# Tuning an antibody against adenosylcobinamide kinase

The surface this antibody covers on adenosylcobinamide kinase from Bacillaceae is a short, acidic loop and the helices on either side, which carry a mix of charged and polar side chains. All structures and binding effects described here come from computation, not measurement.

Target sequence: MQFVTGGAFNGKSKWVKAYNGINEENSLWITAYRQEALPDSLESSNKEMVVLEGLELWVKELLNDHDERSVREKWRALLEKWQLWEKNQKGRKAILIGADITKGIVPATLEERIWRDVTGRVFQDSAAASERVDVIWYGINQKLK

Starting antibody Fv: VH: EVQLQQSGPVLVKPGASVKISCKASGYTNAYEFMHWVRQSNGKSLEWIGRISIYSGSTSYKHNFKDKASLTVDKSSSTAYMELHSLTSEDSAVYYCARSSNDYWGQGTTLTVSS VL: QAVVTQESALTTSPGETVTLTCRSSTGAVANLGTVNWVQEKPDHLFTGLIAGTTKRAPGVPARFSGSLIGDKAALTITGAQTEDEAIYFCALRSGRSIVFGGGTKLTVL

Backbone model:
């Protein structure tokens, strides 16, 4: 599993495509930015690579229907399912892309503060579950793991 | 498939307490909130509160904080709402609903009559 | 607290496009939170149509769509059918609270 983070508009998606050699034939690209649903299972994919983009937005959506502890536990359960999907067939790869929203001025509303805090914890769990972690800054990667 | 089955209609006197149940079947998402809503005469809907089936954490509309108590039994996938110190103004149909709002219970009619 | 306002009644015909609106007294819906849409049919039959302002619930016909129009949330029925005659409630979700509108009675003639 690969986890990629960095600020908004820092070229995360472009870097992921180039690094992994991604095209329409070898990957399924699922993005919260196009209002696509967070998948519970990757078993319906016939592609070897699945990209899950916009983790921070899916966390925001989950907080509509789940408390903070529930979001984190649900996310841990999803990470385990996605890791199992990877391990069940050679050559499978799950790639997680999330924008870092924890930097800058503290948000004014309680809901925005909760979102920021839970996203940070979800990113910690995603990084821990991943074999490779990169931060993208102005199109340049920094390998962390 | 998800189904929310509520307990049957209740007739009680003013001052009583009642407990309404909502049993989820086919419901495998233990992390989602369960909401409680009532519909009174004049067809208005009022949100009462919500409970996390996972953590048991609750949130109530301010005017229901002392009226309603929400609990959950995880082992039976059953949510409960206890209503206290009932008056005729509490006569309504009470619903449980999944937080994603796609499934509603069939409703429980509560009649508080002198 | 917020008052959520809907049209009390609307009339349409089969095949027509109709739009129901949901407005908050405290500001633009997009700035306050998200809106769910629920259909009530006879004998207190409630069915969720739209969650998160725009997301259609599973099994809901594609003719139902949710959107934002100016300061309001909207439920649009594209090609209304006679079975769509019902009462439609919007629910404004703001933080931990939910406020329902008064409901719109849709008549399909």
């Amino acid at each position: 599993m690969q986890f990629v983070t960095g600020g908004a508009f820092n070229g995360k998606s472009k870097w992921v495509k180039a690094y992994n050699g991604i095209n329409e034939e070898n990957s399924l690209w699922i993005t919260a930015y196009r209002q696509e649903a967070l998948p519970d299972s990757l078993e319906s994919s016939n592609k070897e690579m699945v990209v899950l983009e916009g983790l921070e937005l899916w966390v925001k959506e989950l907080l509509n229907d789940h408390d903070e502890r529930s979001v984190r536990e649900k996310w841990r359960a999803l990470l385990e399912k996605w890791q199992l999907w990877e391990k069940n067939q050679k050559g499978r790869k799950a790639i997680l892309i999330g924008a870092d929203i924890t930097k800058g001025i503290v948000p004014a509303t309680l809901e925005e503060r909760i979102w920021r805090d839970v996203t940070g914890r979800v990113f910690q769990d995603s990084a821990a579950a991943s074999e490779r972690v990169d931060v993208i800054w102005y199109g340049i990667n920094q390998k962390l793991k | 498939e998800v189904q929310l089955q509520q307990s049957g209609p209740v007739l009680v006197k003013p001052g009583a307490s009642v407990k309404i149940s909502c049993k989820a079947s086919g419901y495998t998402n233990a992390y989602e909130f369960m909401h409680w809503v009532r519909q009174s005469n004049g067809k208005s809907l009022e949100w009462i509160g919500r409970i996390s089936i996972y953590s048991g954490s609750t949130s109530y509309k301010h005017n229901f904080k002392d009226k309603a108590s929400l609990t959950v039994d995880k082992s039976s996938s059953t949510a409960y709402m206890e209503l206290h110190s009932l008056t005729s103004e509490d006569s309504a149909v009470y619903y449980c609903a999944r937080s994603s709002n796609d499934y509603w219970g069939q409703g429980t009619t509560l009649t508080v009559s002198s | 607290q917020a008052v959520v306002t809907q049209e009390s009644a609307l009339t349409t015909s089969p095949g027509e496009t109709v739009t129901l609106t949901c407005r908050s007294s405290t500001g633009a819906v997009a700035n306050l939170g998200t809106v769910n849409w629920v259909q009530e049919k006879p004998d207190h039959l409630f069915t969720g149509l739209i969650a998160g302002t725009t997301k259609r619930a599973p099994g809901v016909p594609a003719r139902f769509s949710g959107s934002l129009i100016g300061d309001k949330a909207a439920l649009t029925i594209t090609g209304a059918q006679t079975e769509d005659e019902a009462i439609y409630f919007c629910a404004l979700r703001s933080g931990r609270s939910i406020v329902f509108g008064g409901g719109t009675k849709l008549t399909v003639l």

H: and L: mark the binder's heavy and light chains, and residues without a prefix belong to the target. Numbering is sequential along each chain. Each candidate is made from the template, the best design so far, and compared with it.

At the start, H:F33 makes a backbone-to-backbone hydrogen bond with D65, serines in CDR-H2 hydrogen-bond to D67, and H:Y31 and H:Y54 lie against the following helix.

## Candidate 1: H:Y31→T, H:S52→T, H:S99→M and H:S100→Y

The predicted verdict on these four mutations is a large loss. In the template, H:Y31 rests on S70, E73 and K74, H:S52 hydrogen-bonds to D67, and H:S99 hydrogen-bonds to D65, which H:S100 only grazes. The candidate has no reliable bound structure. Removing a ring and crowding D65 are both plausible causes, but they cannot be separated. The starting design remains the template.

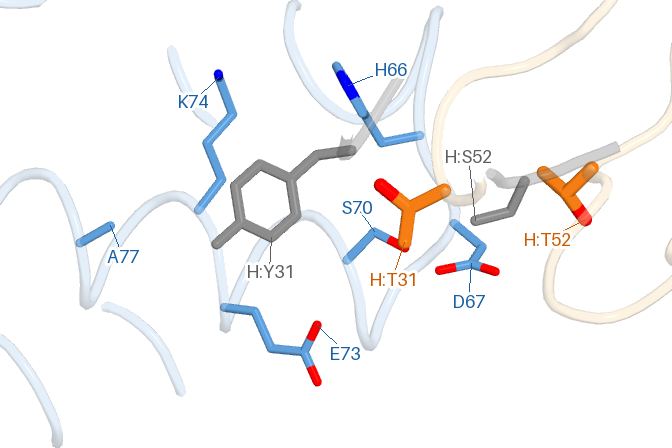
H:Y31→T and H:S52→T near D67, S70, E73 and K74, with old side chains gray, new ones orange and target residues blue. Dashes in these pictures mark polar contacts in a single prediction; the text counts only contacts that most of the models share.

## Candidate 2: H:N29→D

The binder with H:N29→D is predicted to outbind the template. The asparagine only brushes H66 and K74, whereas aspartate hydrogen-bonds to H66 and forms a salt bridge with K74. Adding a negative charge beside lysine, with almost no change in shape, probably outweighs the loss of the bond between H:S52 and D67. This becomes the template.

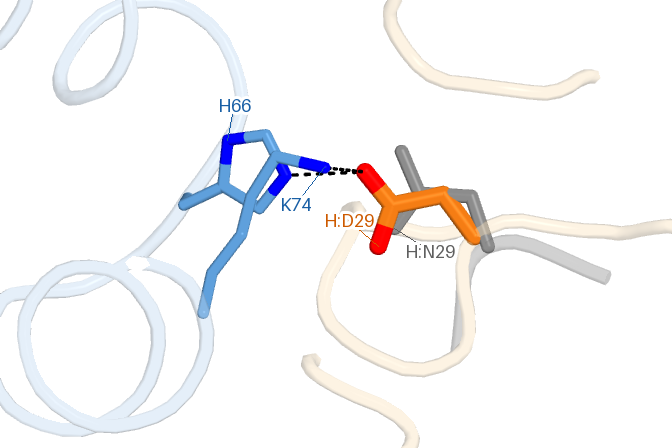
H:N29→D beside H66 and K74.

## Candidate 3: H:D29→E and H:F33→P

Compared with the template, this pair is predicted to reduce affinity sharply. No dependable binding geometry emerges. Glutamate keeps the charge of H:D29 but may overreach H66 and K74. Proline removes the aromatic ring lying across D65, H66 and D67, and its lack of an amide hydrogen could disrupt the backbone bond to D65. Neither mutation is kept.

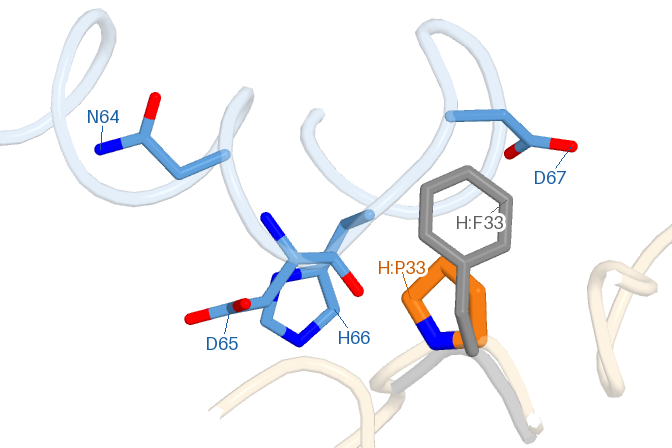
H:F33→P, overlaid on the template's pose, near D65, H66 and D67.

## Candidate 4: H:D29→Q and H:Y31→F

Together, these mutations greatly weaken predicted affinity. Glutamine cannot make the salt bridge to K74, and phenylalanine lacks the hydroxyl of the tyrosine lying against S70, E73 and K74. Either could matter, but the binder cannot be placed with confidence, so its new contacts are unknown. The template stands.

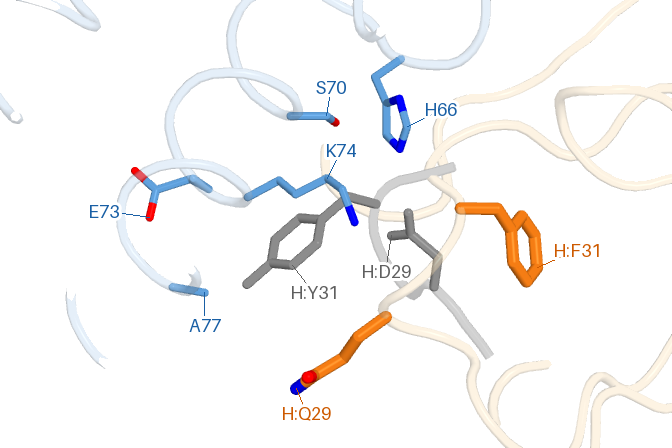
H:D29→Q and H:Y31→F, laid onto the template's pose, by H66, S70, E73 and K74.

## Candidate 5: H:S55→T

For H:S55→T, the computed verdict is a heavy loss. Serine hydrogen-bonds to D67, while threonine hardly reaches it. The binder shifts: H:D29 loses its bonds to H66 and K74, and H:Y31 leaves S70. H:E32 gains hydrogen bonds to S70 and the D67 backbone but also approaches the negative charge of D67. The extra methyl group seems to fit poorly in this template, which stays unchanged.

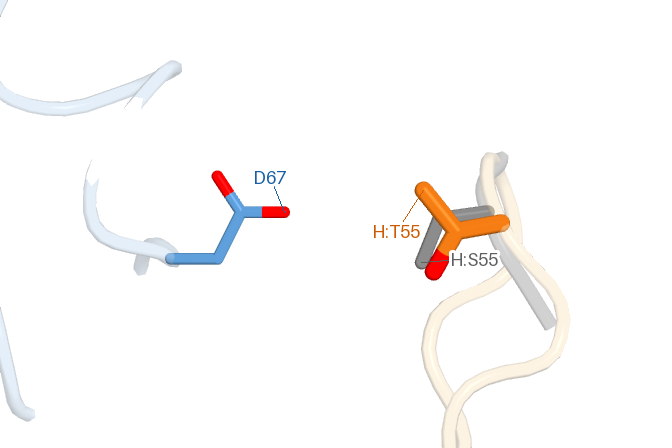
H:S55→T beside D67, with the old binder laid onto the new pose.

## Candidate 6: H:Y27→E, H:D29→E, L:R93→E and L:R96→M

This binder is expected to fall far short of the template. H:Y27 has no steady target contact to lose, but H:D29 engages H66 and K74, L:R93 bonds to D65 and the N64 backbone, and L:R96 pairs with E68. No trustworthy pose is found. Removing two arginine salt bridges while adding acids probably suits this acidic loop badly, though no single mutation can be blamed. All four are dropped.

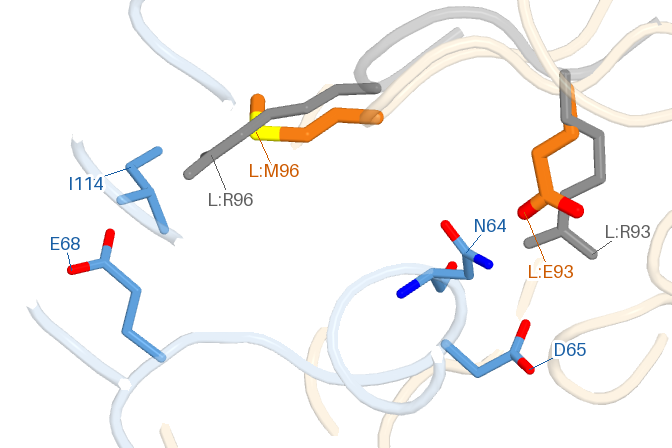
L:R93→E and L:R96→M, overlaid on the template's pose, near N64, D65 and E68.

## Candidate 7: H:Y27→F

Relative to the template, H:Y27→F is predicted to lower affinity greatly. Neither ring steadily touches the target, yet the binder shifts much as in candidate 5: H:D29 loses its bonds, H:Y31 leaves S70, and H:E32 moves against D67 and S70. The hydroxyl may help shape CDR-H1, although direct contacts do not show this. Tyrosine stays.

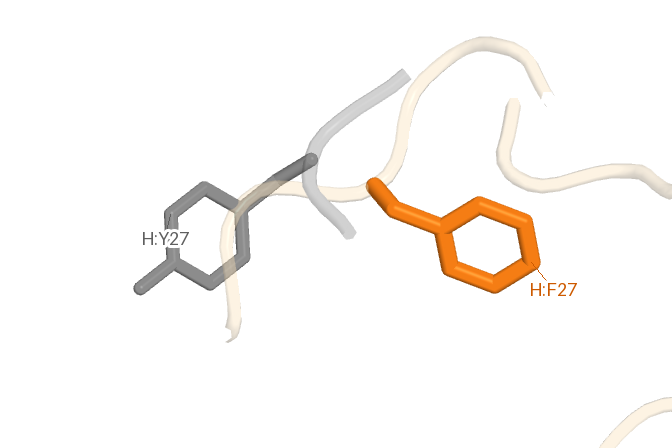
H:Y27→F, with the old binder laid onto the new pose and no target residue close enough to draw.

## Candidate 8: H:S55→T, H:S99→G, L:T34→I and L:T54→I

This combination improves predicted affinity. Here H:T55 keeps the hydrogen bond to D67 and nestles against D67 and R69, while H:S52 regains its bond to D67. H:G99 gives up a hydrogen bond to D65. Where the light-chain threonines make no lasting contact, L:I34 meets N64 and L:I54 meets Q35.

The isoleucines plausibly widen the interface, though the credit cannot be divided from this candidate alone. H:S55→T loses on its own, so its effect appears to depend on context. All four mutations enter the template.

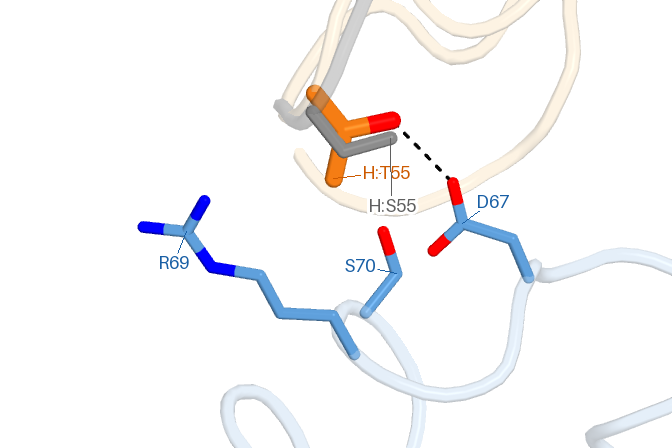
H:S55→T among D67, R69 and S70.

## Candidate 9: H:Y27→T, H:F33→W, H:Y54→E and L:K55→R

The modelled result for this set is a large loss. H:W33 preserves the phenylalanine's contacts, but H:T27 lacks a hydrogen bond to D40 that tyrosine makes in this template. H:E54 replaces a ring resting on E73 with a like charge that scarcely touches it. L:R55 loses the lysine's contact with Q35 and salt bridge to E61, and H:S57 releases D67. These losses probably add up, and the template is retained.

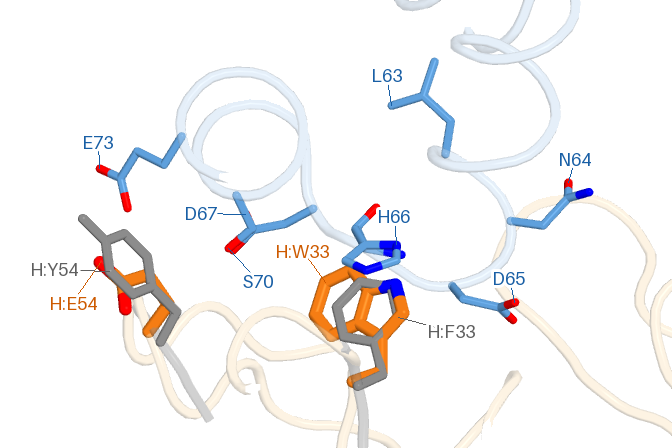
H:F33→W and H:Y54→E near D65, H66, D67, S70 and E73.

## Candidate 10: H:Y31→I and H:E32→R

The binder with this pair is predicted to underperform the template badly. H:E32 lies against D65 and H66, acid beside acid, so a positive charge looks attractive. However, no convincing complex results. Arginine may be too bulky, or isoleucine may be a poor substitute for the broad ring on S70, E73 and K74. Both are discarded.

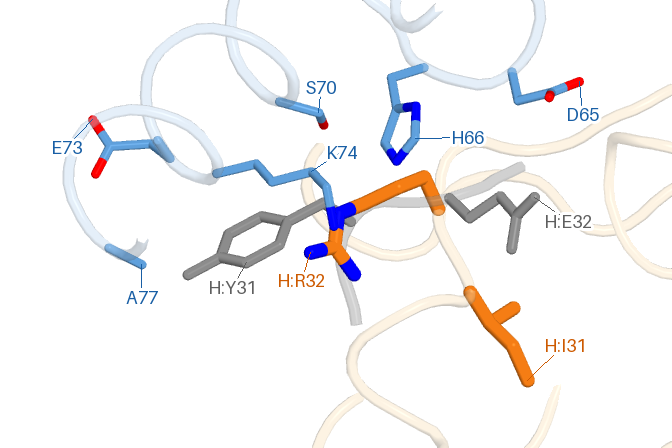
H:Y31→I and H:E32→R, laid onto the template's pose, by D65, H66, S70, E73 and K74.

## Candidate 11: H:E32→Y and H:F33→Q

Against the template, these mutations are expected to cut affinity steeply. H:Y32 removes the charge conflict but only skims D65 and H66. H:Q33 keeps the backbone bond and adds a hydrogen bond to the H66 backbone, yet stops packing against D65.

Elsewhere, H:S100 bonds to D65 and L:R96 pairs with E68, while H:D29 loses its packing against H66, H:Y31 leaves S70 and H:S57 releases D67. The new polar contacts apparently cannot make up for a looser fit. The template is unchanged.

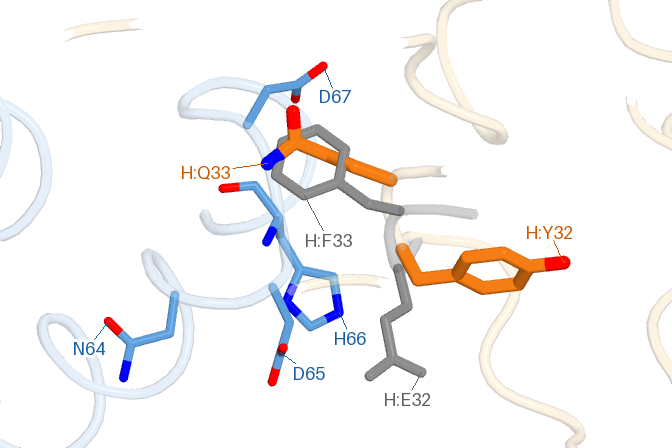
H:E32→Y and H:F33→Q along N64, D65, H66 and D67.

## Candidate 12: L:I54→T

The reversion L:I54→T severely weakens predicted affinity. Isoleucine leans on Q35, and with threonine the binder has no reliable placement. This isolates one mutation from candidate 8 and suggests that the template depends on the larger, nonpolar side chain there. Isoleucine stays.

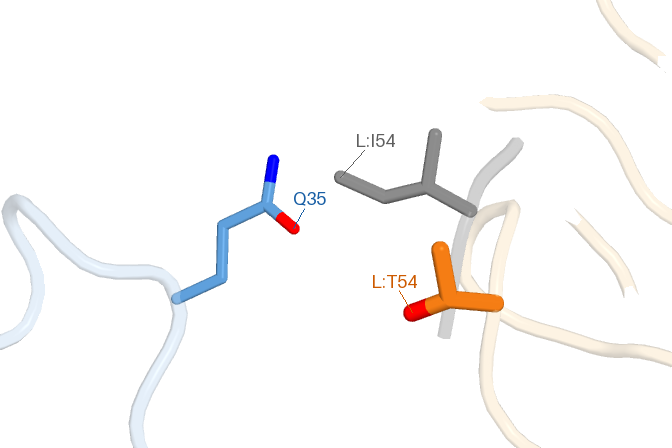
L:I54→T beside Q35.

## Candidate 13: H:E32→A and L:G95→S

The predicted verdict on this pair is a gain. H:A32 still touches H66 but no longer holds a negative charge beside D65. L:S95 hydrogen-bonds to E111, which glycine merely grazes. H:H35 also gains a hydrogen bond to D65, while H:S52 loses its bond to D67. Relief of repulsion and the new bonds may each contribute, and both mutations join the template.

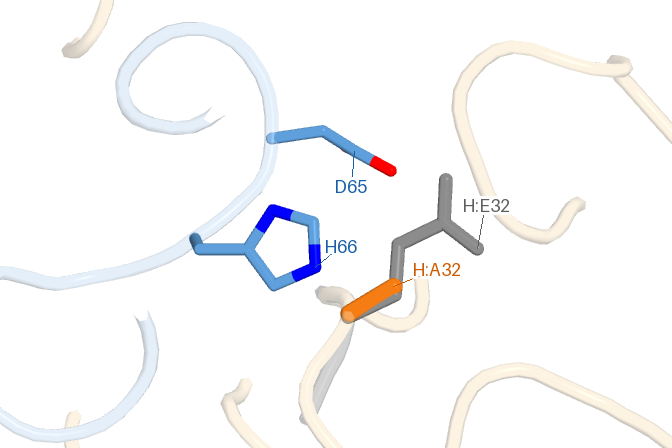
H:E32→A next to D65 and H66.

## Candidate 14: H:Y27→N

The binder with H:Y27→N is predicted to bind far more weakly than the template. Tyrosine has no steady target contact here, yet its replacement leaves no credible pose. Contacts do not explain this, though a role in supporting CDR-H1 would fit every substitution tried at this position. The mutation is not kept.

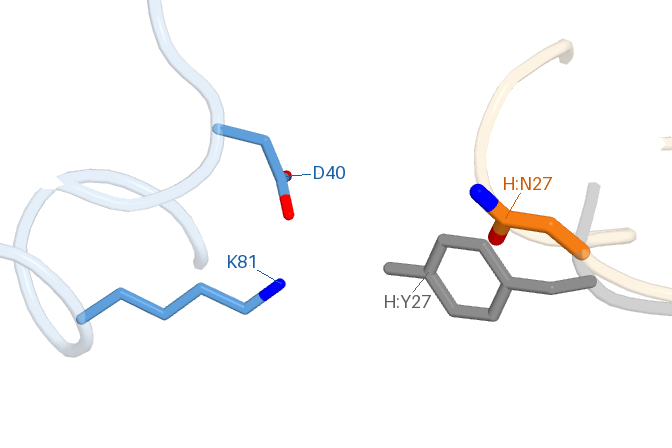
H:Y27→N, overlaid on the template's pose, with D40 and K81.

## The final design

Candidate 13 is the best overall, with a confidently modelled interface and far better predicted binding than the start. It carries H:N29→D, H:E32→A, H:S55→T, H:S99→G, L:T34→I, L:T54→I and L:G95→S.

Final sequence: VH: EVQLQQSGPVLVKPGASVKISCKASGYTDAYAFMHWVRQSNGKSLEWIGRISIYTGSTSYKHNFKDKASLTVDKSSSTAYMELHSLTSEDSAVYYCARGSNDYWGQGTTLTVSS VL: QAVVTQESALTTSPGETVTLTCRSSTGAVANLGIVNWVQEKPDHLFTGLIAGTIKRAPGVPARFSGSLIGDKAALTITGAQTEDEAIYFCALRSSRSIVFGGGTKLTVL

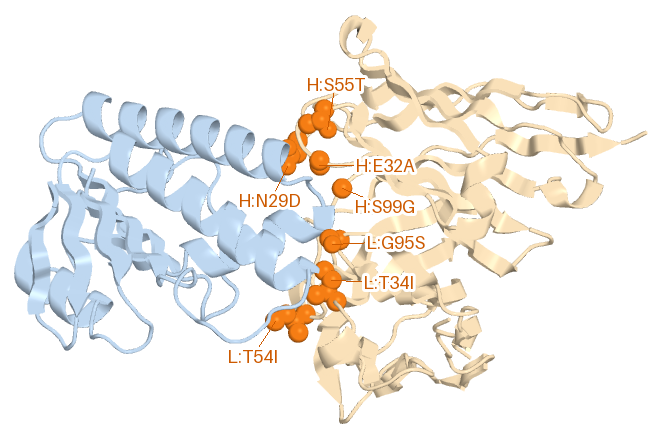
The final complex, with the target pale blue, the binder pale orange and side chains that differ from the start as orange spheres.

## What this target wants from a binder

At the acidic loop, the predictions favor close packing and uncharged hydrogen-bond partners. H:F33 lies across D65, H66 and D67, H:H35 and the H:S100 backbone bond to D65, and H:T55 and H:S57 bond to D67. Beside them, a small neutral residue such as H:A32 appears preferable to an acid or a bulky group.

On the neighboring helix, they favor a short acid, H:D29, facing K74, with the rings of H:Y31 and H:Y54 against E73. Around the rim, they favor nonpolar L:I54 on Q35 and L:I34 on N64, positive L:K55 at E61, and the small polar L:S95 at E111. Of these preferences, only H:D29 and L:I54 are supported by single mutations.

The predictions argue against adding negative charge near the acidic loop, putting proline in place of H:F33, or replacing H:Y27, despite its sparse target contact. Even conservative changes need care: H:S55→T is favored only together with its companion mutations.